User: How can a small helical protein grip a surface where oily and aromatic side chains lie among charged and polar groups, which are costly to strip of water? That is the problem at this site on the bacterial transcriptional regulator MraZ.

Target sequence: MLFVGTHEHSLDEKGRVVLPAKFRSRFSAEAFISPAANCIAIYTPEAFAEMVSRLQVQVQDGSVEPKVLRRLAASSDEQRIDSQGRLSIPQRLRDFASLENEALLCGAITHIEIWNPDDWEGMAEDLDRSLADTFWQGGGI

Starting minibinder sequence: SEQGRRELARLLERVARNPRARRILGLIVFVGERSPVFAAFSGEQKLEVYLEAARDALEQVAQ

The predicted pose of the binder on its target:
Amino acid sequence: MLFVGTHEHSLDEKGRVVLPAKFRSRFSAEAFISPAANCIAIYTPEAFAEMVSRLQVQVQDGSVEPKVLRRLAASSDEQRIDSQGRLSIPQRLRDFASLENEALLCGAITHIEIWNPDDWEGMAEDLDRSLADTFWQGGGI
Amino acid sequence: SEQGRRELARLLERVARNPRARRILGLIVFVGERSPVFAAFSGEQKLEVYLEAARDALEQVAQ
């Protein structure tokens, strides 16, 4: 089962977000939280390990510098999902993604992304272009 | 599969008519373009992702 769909949510006063039920069902007890381009990424432990393994190969073949892997490891966090399905987002990562009280949780196929809604709205042109390039300009699928 | 591609084309026509559905599917496509994991998927694996994403986008806007 893949992570698909968007959900408007709020962070509580302690920086926790409730995972939507369909996303929560993919997790056991723990999740990994990482910075991404302009958002926060949430991985299952299995998906995080797979991503790290892929980066290690890219470091070995020289396409990615070793400092990228070190920075990912240093900036990622492991959190338990509580009994109410909430996941605590460290302040450092909330600051990185400009998250305050409003959040948009988006399925990103292999993981979940958490976006500041204003940043996501600012991407509308890029999203439309990606969609058109992939499906309506030929050579997509 | 050829059937899968035809189904996707039908779903995309419906998605194109709904701005919210376009945004939902557009995010999946945008993220996929920048994901090494998704880039490694086969054409059939990508097709399955796009079919699921398009169906989900249309289901969400129907609510």

Advisor: It needs to cover the nonpolar surface while giving buried polar groups a partner. The starting design, 63 residues long, has no reliably predicted position on the target. All structures and binding outcomes here are computed, with no experiment behind them.

User: What does p.Ser35Asn do in the binder's loop after helix 2?

Advisor: It is predicted to strengthen binding, and this mutant becomes the parent, the design that further substitutions build on. Asn35 hydrogen-bonds to target Thr110 and the backbone of target Ala108. Its amide may anchor the loop, though there is no dependable serine pose for comparison.

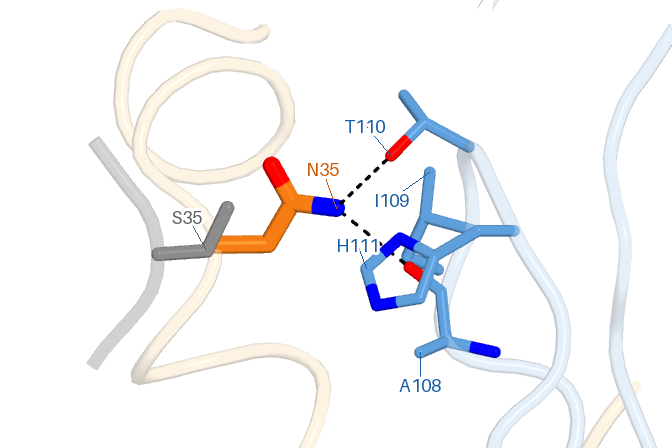
Binder p.Ser35Asn, with the old side chain gray, the new one orange and target Ala108, Ile109, Thr110 and His111 blue. These views use one predicted model apiece and draw its polar contacts as dashes; the discussion ignores those that don't recur across predictions.

User: And p.Gly26Arg, in helix 2?

Advisor: This mutant is a far poorer predicted binder. Gly26 only grazes target Leu127 and Leu131, and with arginine the binder cannot be placed reliably, leaving no contacts to explain why.

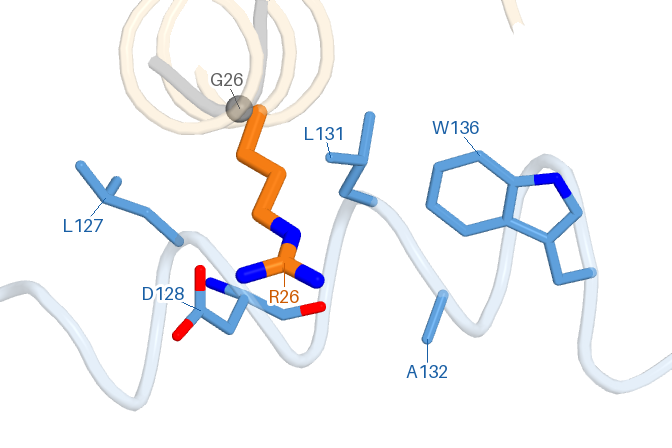
Binder p.Gly26Arg laid onto the parent's pose, beside target Leu127, Asp128 and Leu131.

User: What about p.Ala53Leu, in helix 4?

Advisor: The modelled interaction gets much weaker. Ala53 lightly brushes target Val4, whereas the leucine mutant has no convincing bound arrangement. There may be too little room for the larger side chain.

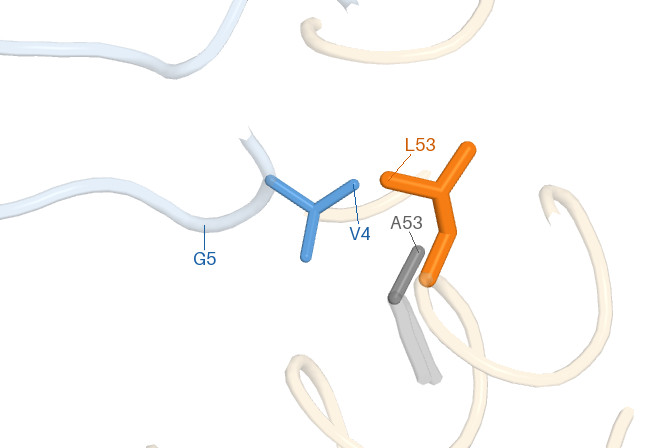
Binder p.Ala53Leu with target Val4 and Gly5.

User: How does p.Gly26Glu fare?

Advisor: Predicted binding is essentially unchanged, so the parent keeps glycine. In place of glancing contacts with target Leu127 and Leu131, Glu26 rests against target Trp136 and hydrogen-bonds to it. Losses elsewhere, including binder Leu25 against target Leu131, may cancel that gain. Merely having a side chain here does not explain the arginine result.

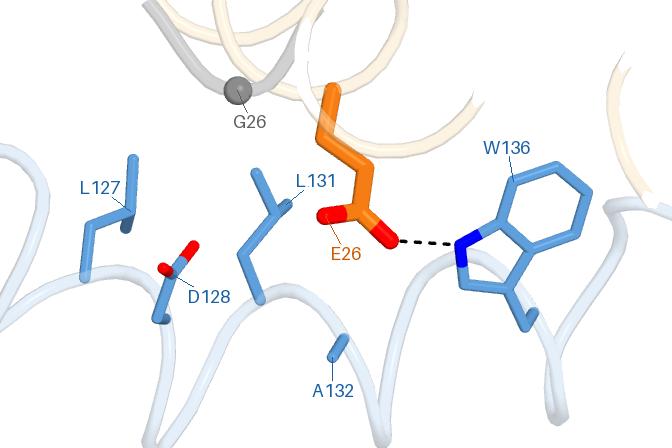
Binder p.Gly26Glu with target Leu127, Leu131 and Trp136.

User: What happens with p.Ile24Arg, in helix 2?

Advisor: The mutant is predicted to bind far more tightly and becomes the parent, retaining Asn35. Ile24 simply lies against target Thr6. Arg24 keeps that contact, hydrogen-bonds to the threonine's side chain and backbone, touches target Trp120 and forms a salt bridge with target Glu8. A long stem with a positive, hydrogen-donating tip seems well suited to this mixed patch, even though binder Asp56 and Gln60 each lose a polar contact.

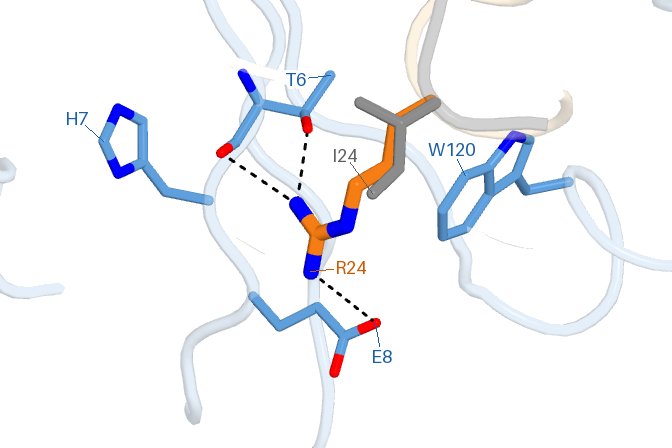
Binder p.Ile24Arg with target Thr6, Glu8 and Trp120.

User: And p.Gln60His, in helix 4?

Advisor: It is predicted to weaken binding greatly. Gln60 skims target Thr6 and His7, while His60 hydrogen-bonds to that threonine's backbone. However, binder Glu33 loses its hydrogen bonds to target Ser130 and Thr134, suggesting that the local gain costs a good fit elsewhere.

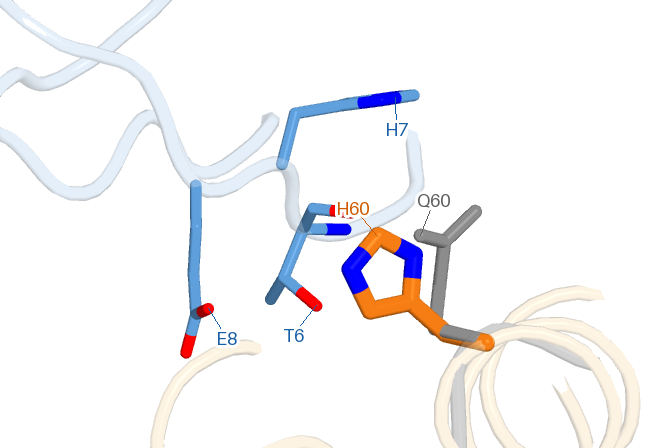
Binder p.Gln60His with target Thr6, His7 and Glu8.

User: What does p.Leu12Ala do in helix 1?

Advisor: This is expected to be a weaker binder. Leu12 reaches target Phe135, Trp136 and Ile141, but alanine reaches only the tryptophan. New contacts elsewhere apparently cannot compensate for covering less of this oily cluster.

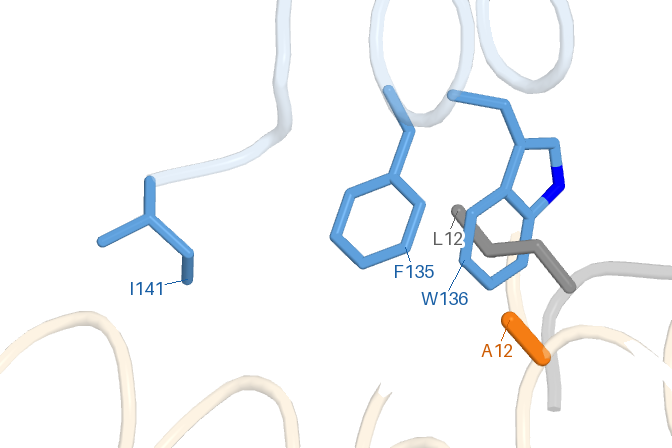
Binder p.Leu12Ala with target Phe135, Trp136 and Ile141.

User: How about p.Tyr50Met, in helix 4?

Advisor: The modelled interaction gets far weaker. Tyr50 sits against target Thr134 and Phe135, and methionine exchanges the threonine for target Ile141. Binder Arg23 and Arg24 also lose touch with target Trp120. A flexible chain may support the interface less well than a rigid ring.

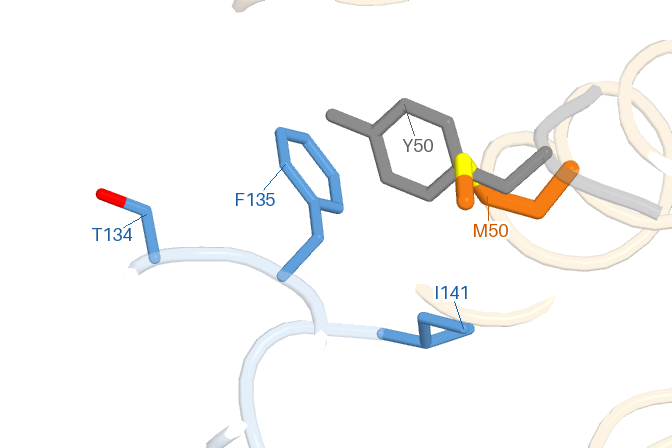
Binder p.Tyr50Met with target Thr134, Phe135 and Ile141.

User: What comes of p.Ala53Glu?

Advisor: It is a much poorer predicted binder. Alanine's light contact with target Val4 gives way to a complex with no trustworthy arrangement. Since leucine does the same, size is a likelier shared cause than charge.

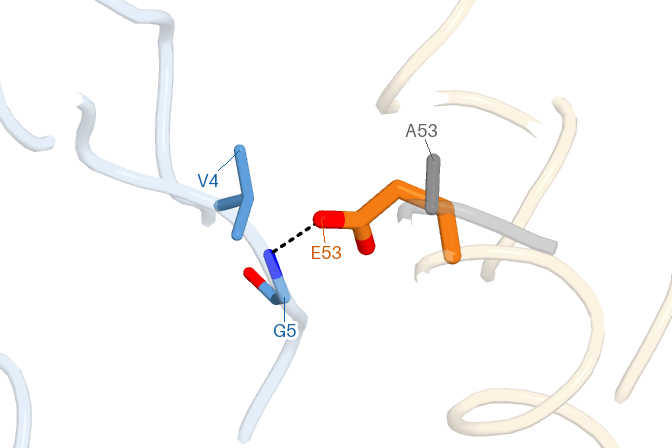
Binder p.Ala53Glu with target Val4 and Gly5.

User: And p.Leu27Glu, in helix 2?

Advisor: The mutant is predicted to bind much more weakly. Leu27 nestles among target Leu104, Cys106, Trp115, Trp120 and Leu127. Glutamate keeps only Trp120 from that group and hydrogen-bonds to target Thr6 instead. Its carboxylate is probably too costly to bury in that largely nonpolar pocket.

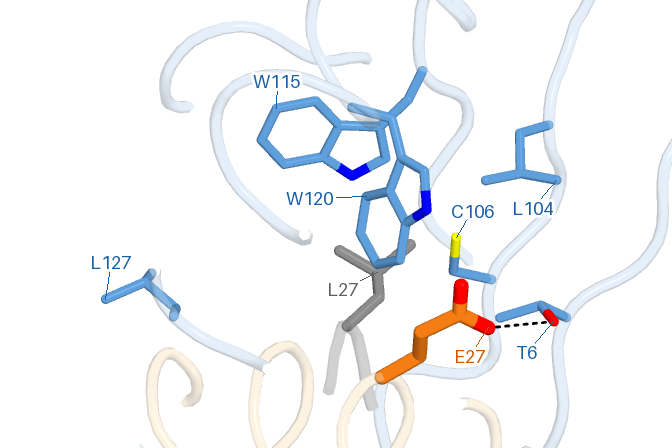
Binder p.Leu27Glu with target Thr6, Leu104, Cys106, Trp115, Trp120 and Leu127.

User: What is the effect of p.Tyr50Val?

Advisor: It is predicted to weaken binding sharply. Valine gives up tyrosine's contacts with target Thr134 and Phe135 and meets only target Ile141. Together with methionine, this suggests that being hydrophobic is insufficient here, and that the ring's shape or reach matters.

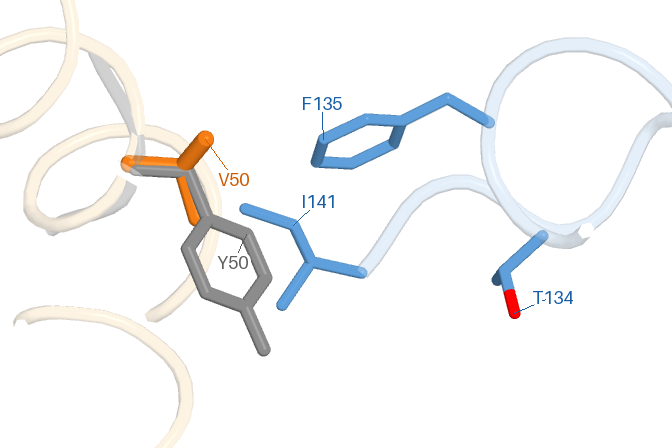
Binder p.Tyr50Val with target Thr134, Phe135 and Ile141.

User: What about p.Glu52Ala, in helix 4?

Advisor: The modelled interaction gets weaker. Glu52 leans on target Val4 and pairs with the positive charge of target Lys22, whereas alanine hardly reaches the valine and cannot form a salt bridge. Binder Asp56 takes over the lysine, but binder Glu33 loses hydrogen bonds, so the compensation appears incomplete.

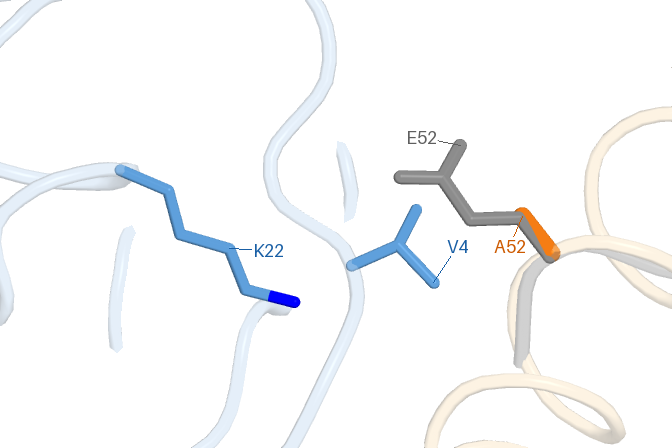
Binder p.Glu52Ala with target Val4 and Lys22.

User: How does p.Arg22Ile, in helix 2, compare with the parent?

Advisor: It is expected to be a far weaker binder. Arg22 lies along target Leu131, while isoleucine meets target Trp136 instead. Binder Arg23 and Arg24 both come away from target Trp120, which suggests that the helix sits less favorably.

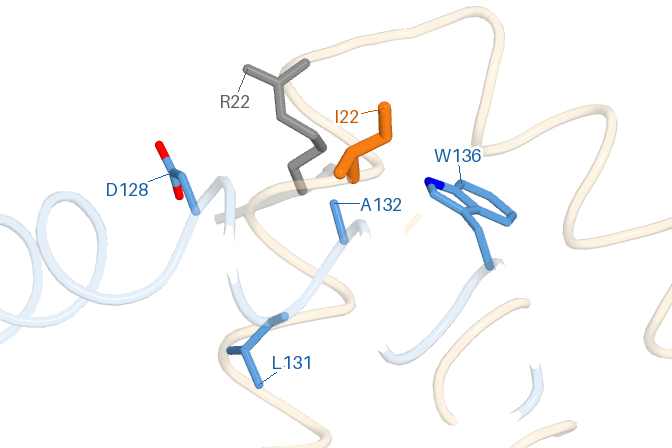
Binder p.Arg22Ile with target Asp128, Leu131 and Trp136.

User: And p.Arg22Val?

Advisor: This mutant is also predicted to bind far more weakly. Valine loses target Leu131 and finds no lasting partner, and the neighboring arginines again lose target Trp120. Both replacements are short and branch near the backbone, so reduced reach or a poorer fit to the helix could be responsible.

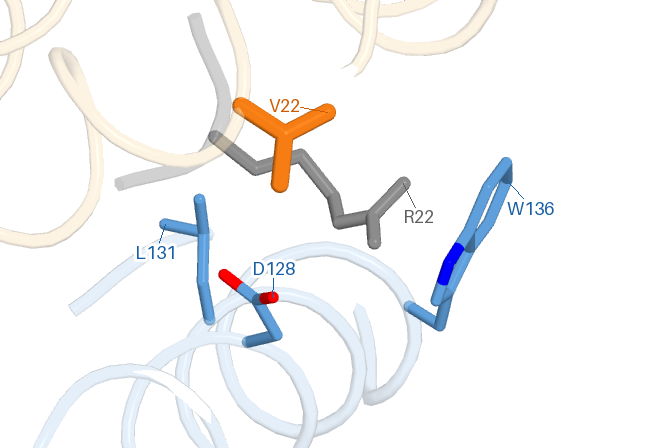
Binder p.Arg22Val with target Asp128, Leu131 and Trp136.

User: What happens with p.Leu27Tyr?

Advisor: It is a better predicted binder, and Tyr27 joins Arg24 and Asn35 in the parent. Tyrosine keeps leucine's contacts with target Cys106 and Leu127, trades target Leu104, Trp115 and Trp120 for Ala108, and hydrogen-bonds to target Glu113. Unlike glutamate, it offers a nonpolar ring with an uncharged polar tip, which plausibly suits the pocket. Binder Ile28 and Val31 also gain target Ile109, while Arg24 loses its salt bridge, backbone hydrogen bond and tryptophan contact, so the benefit may involve a broader resettling.

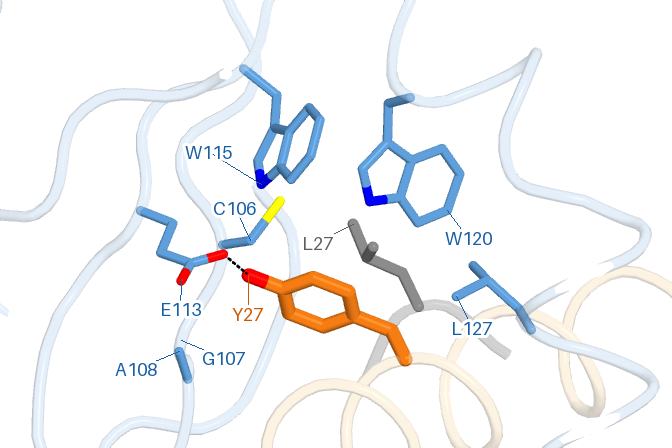
Binder p.Leu27Tyr with target Cys106, Ala108, Glu113 and Leu127.

User: What does p.Ala53Val do?

Advisor: The modelled interaction gets much weaker. Valine meets target Val4 more fully than alanine does, but binder Asp56 loses that same residue and binder Val31 loses target Ile109. As with leucine and glutamate, extra bulk seems to disturb the fit.

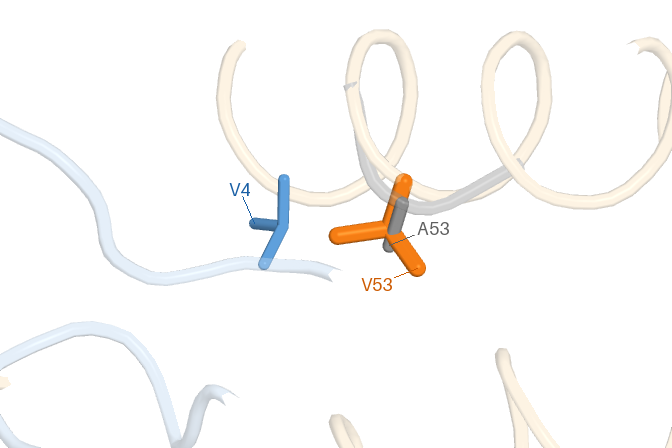
Binder p.Ala53Val with target Val4.

User: And p.Phe30Leu, in helix 2?

Advisor: It is predicted to weaken binding. Phe30 spans target Asp126, Leu127 and Ser130, and leucine no longer reaches the aspartate. Binder Glu33 also loses its hydrogen bond to that serine. The broad ring probably covers this target helix better.

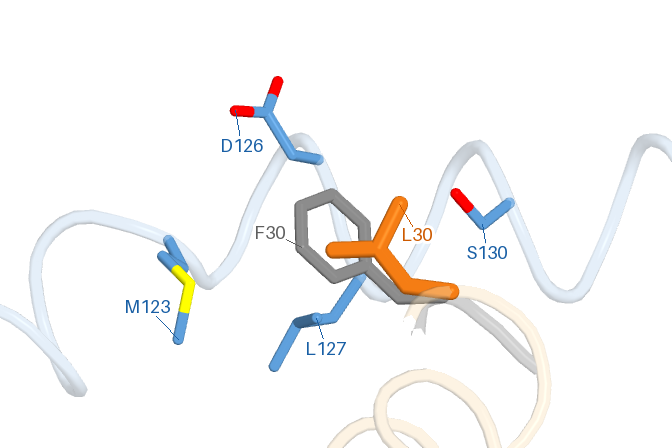
Binder p.Phe30Leu with target Asp126, Leu127 and Ser130.

User: Which design comes out best overall?

Advisor: The one carrying p.Ile24Arg/p.Leu27Tyr/p.Ser35Asn. It is a far better predicted binder than the starting design and has a confidently modelled interface.

Final sequence: SEQGRRELARLLERVARNPRARRRLGYIVFVGERNPVFAAFSGEQKLEVYLEAARDALEQVAQ

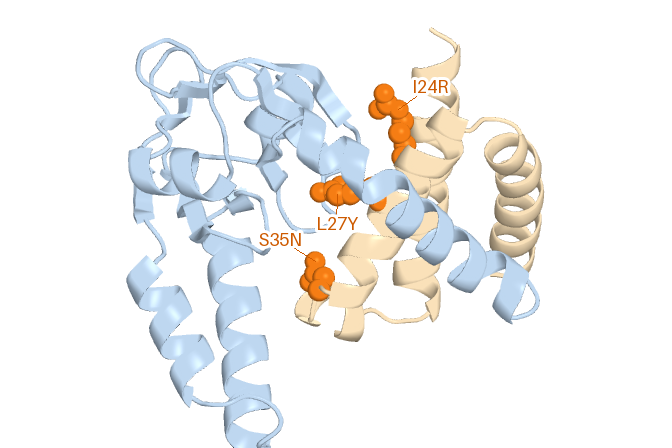
The whole final complex, with the target pale blue, the binder pale orange and the side chains changed by p.Ile24Arg/p.Leu27Tyr/p.Ser35Asn as orange spheres.

User: So what does this target want from a binder?

Advisor: The predictions favor broad nonpolar coverage with well-placed polar groups. On binder helix 2, that means tyrosine at 27, reaching target Leu127 and Glu113, an aromatic ring at 30, and a long arginine at 22 against target Leu131. Arginine is also favored over isoleucine at 24, although its initial contacts do not persist in the final model. In the following loop, asparagine at 35 supplies a hydrogen bond to target Thr110.

On the flanking helices, the predictions favor leucine at 12 against target Phe135 and Trp136, and tyrosine at 50 against that same phenylalanine. Near target Val4 and Lys22, they favor glutamate at 52 and a small alanine at 53, with binder Asp56 providing the final salt bridge.

They argue against bulk at 53, a carboxylate at 27, arginine at 26, histidine at 60, short branched residues at 22, trimming 12 or 52 to alanine, and removing the rings at 30 and 50. A new local contact can come with losses elsewhere, so each substitution is best judged across the whole predicted interface.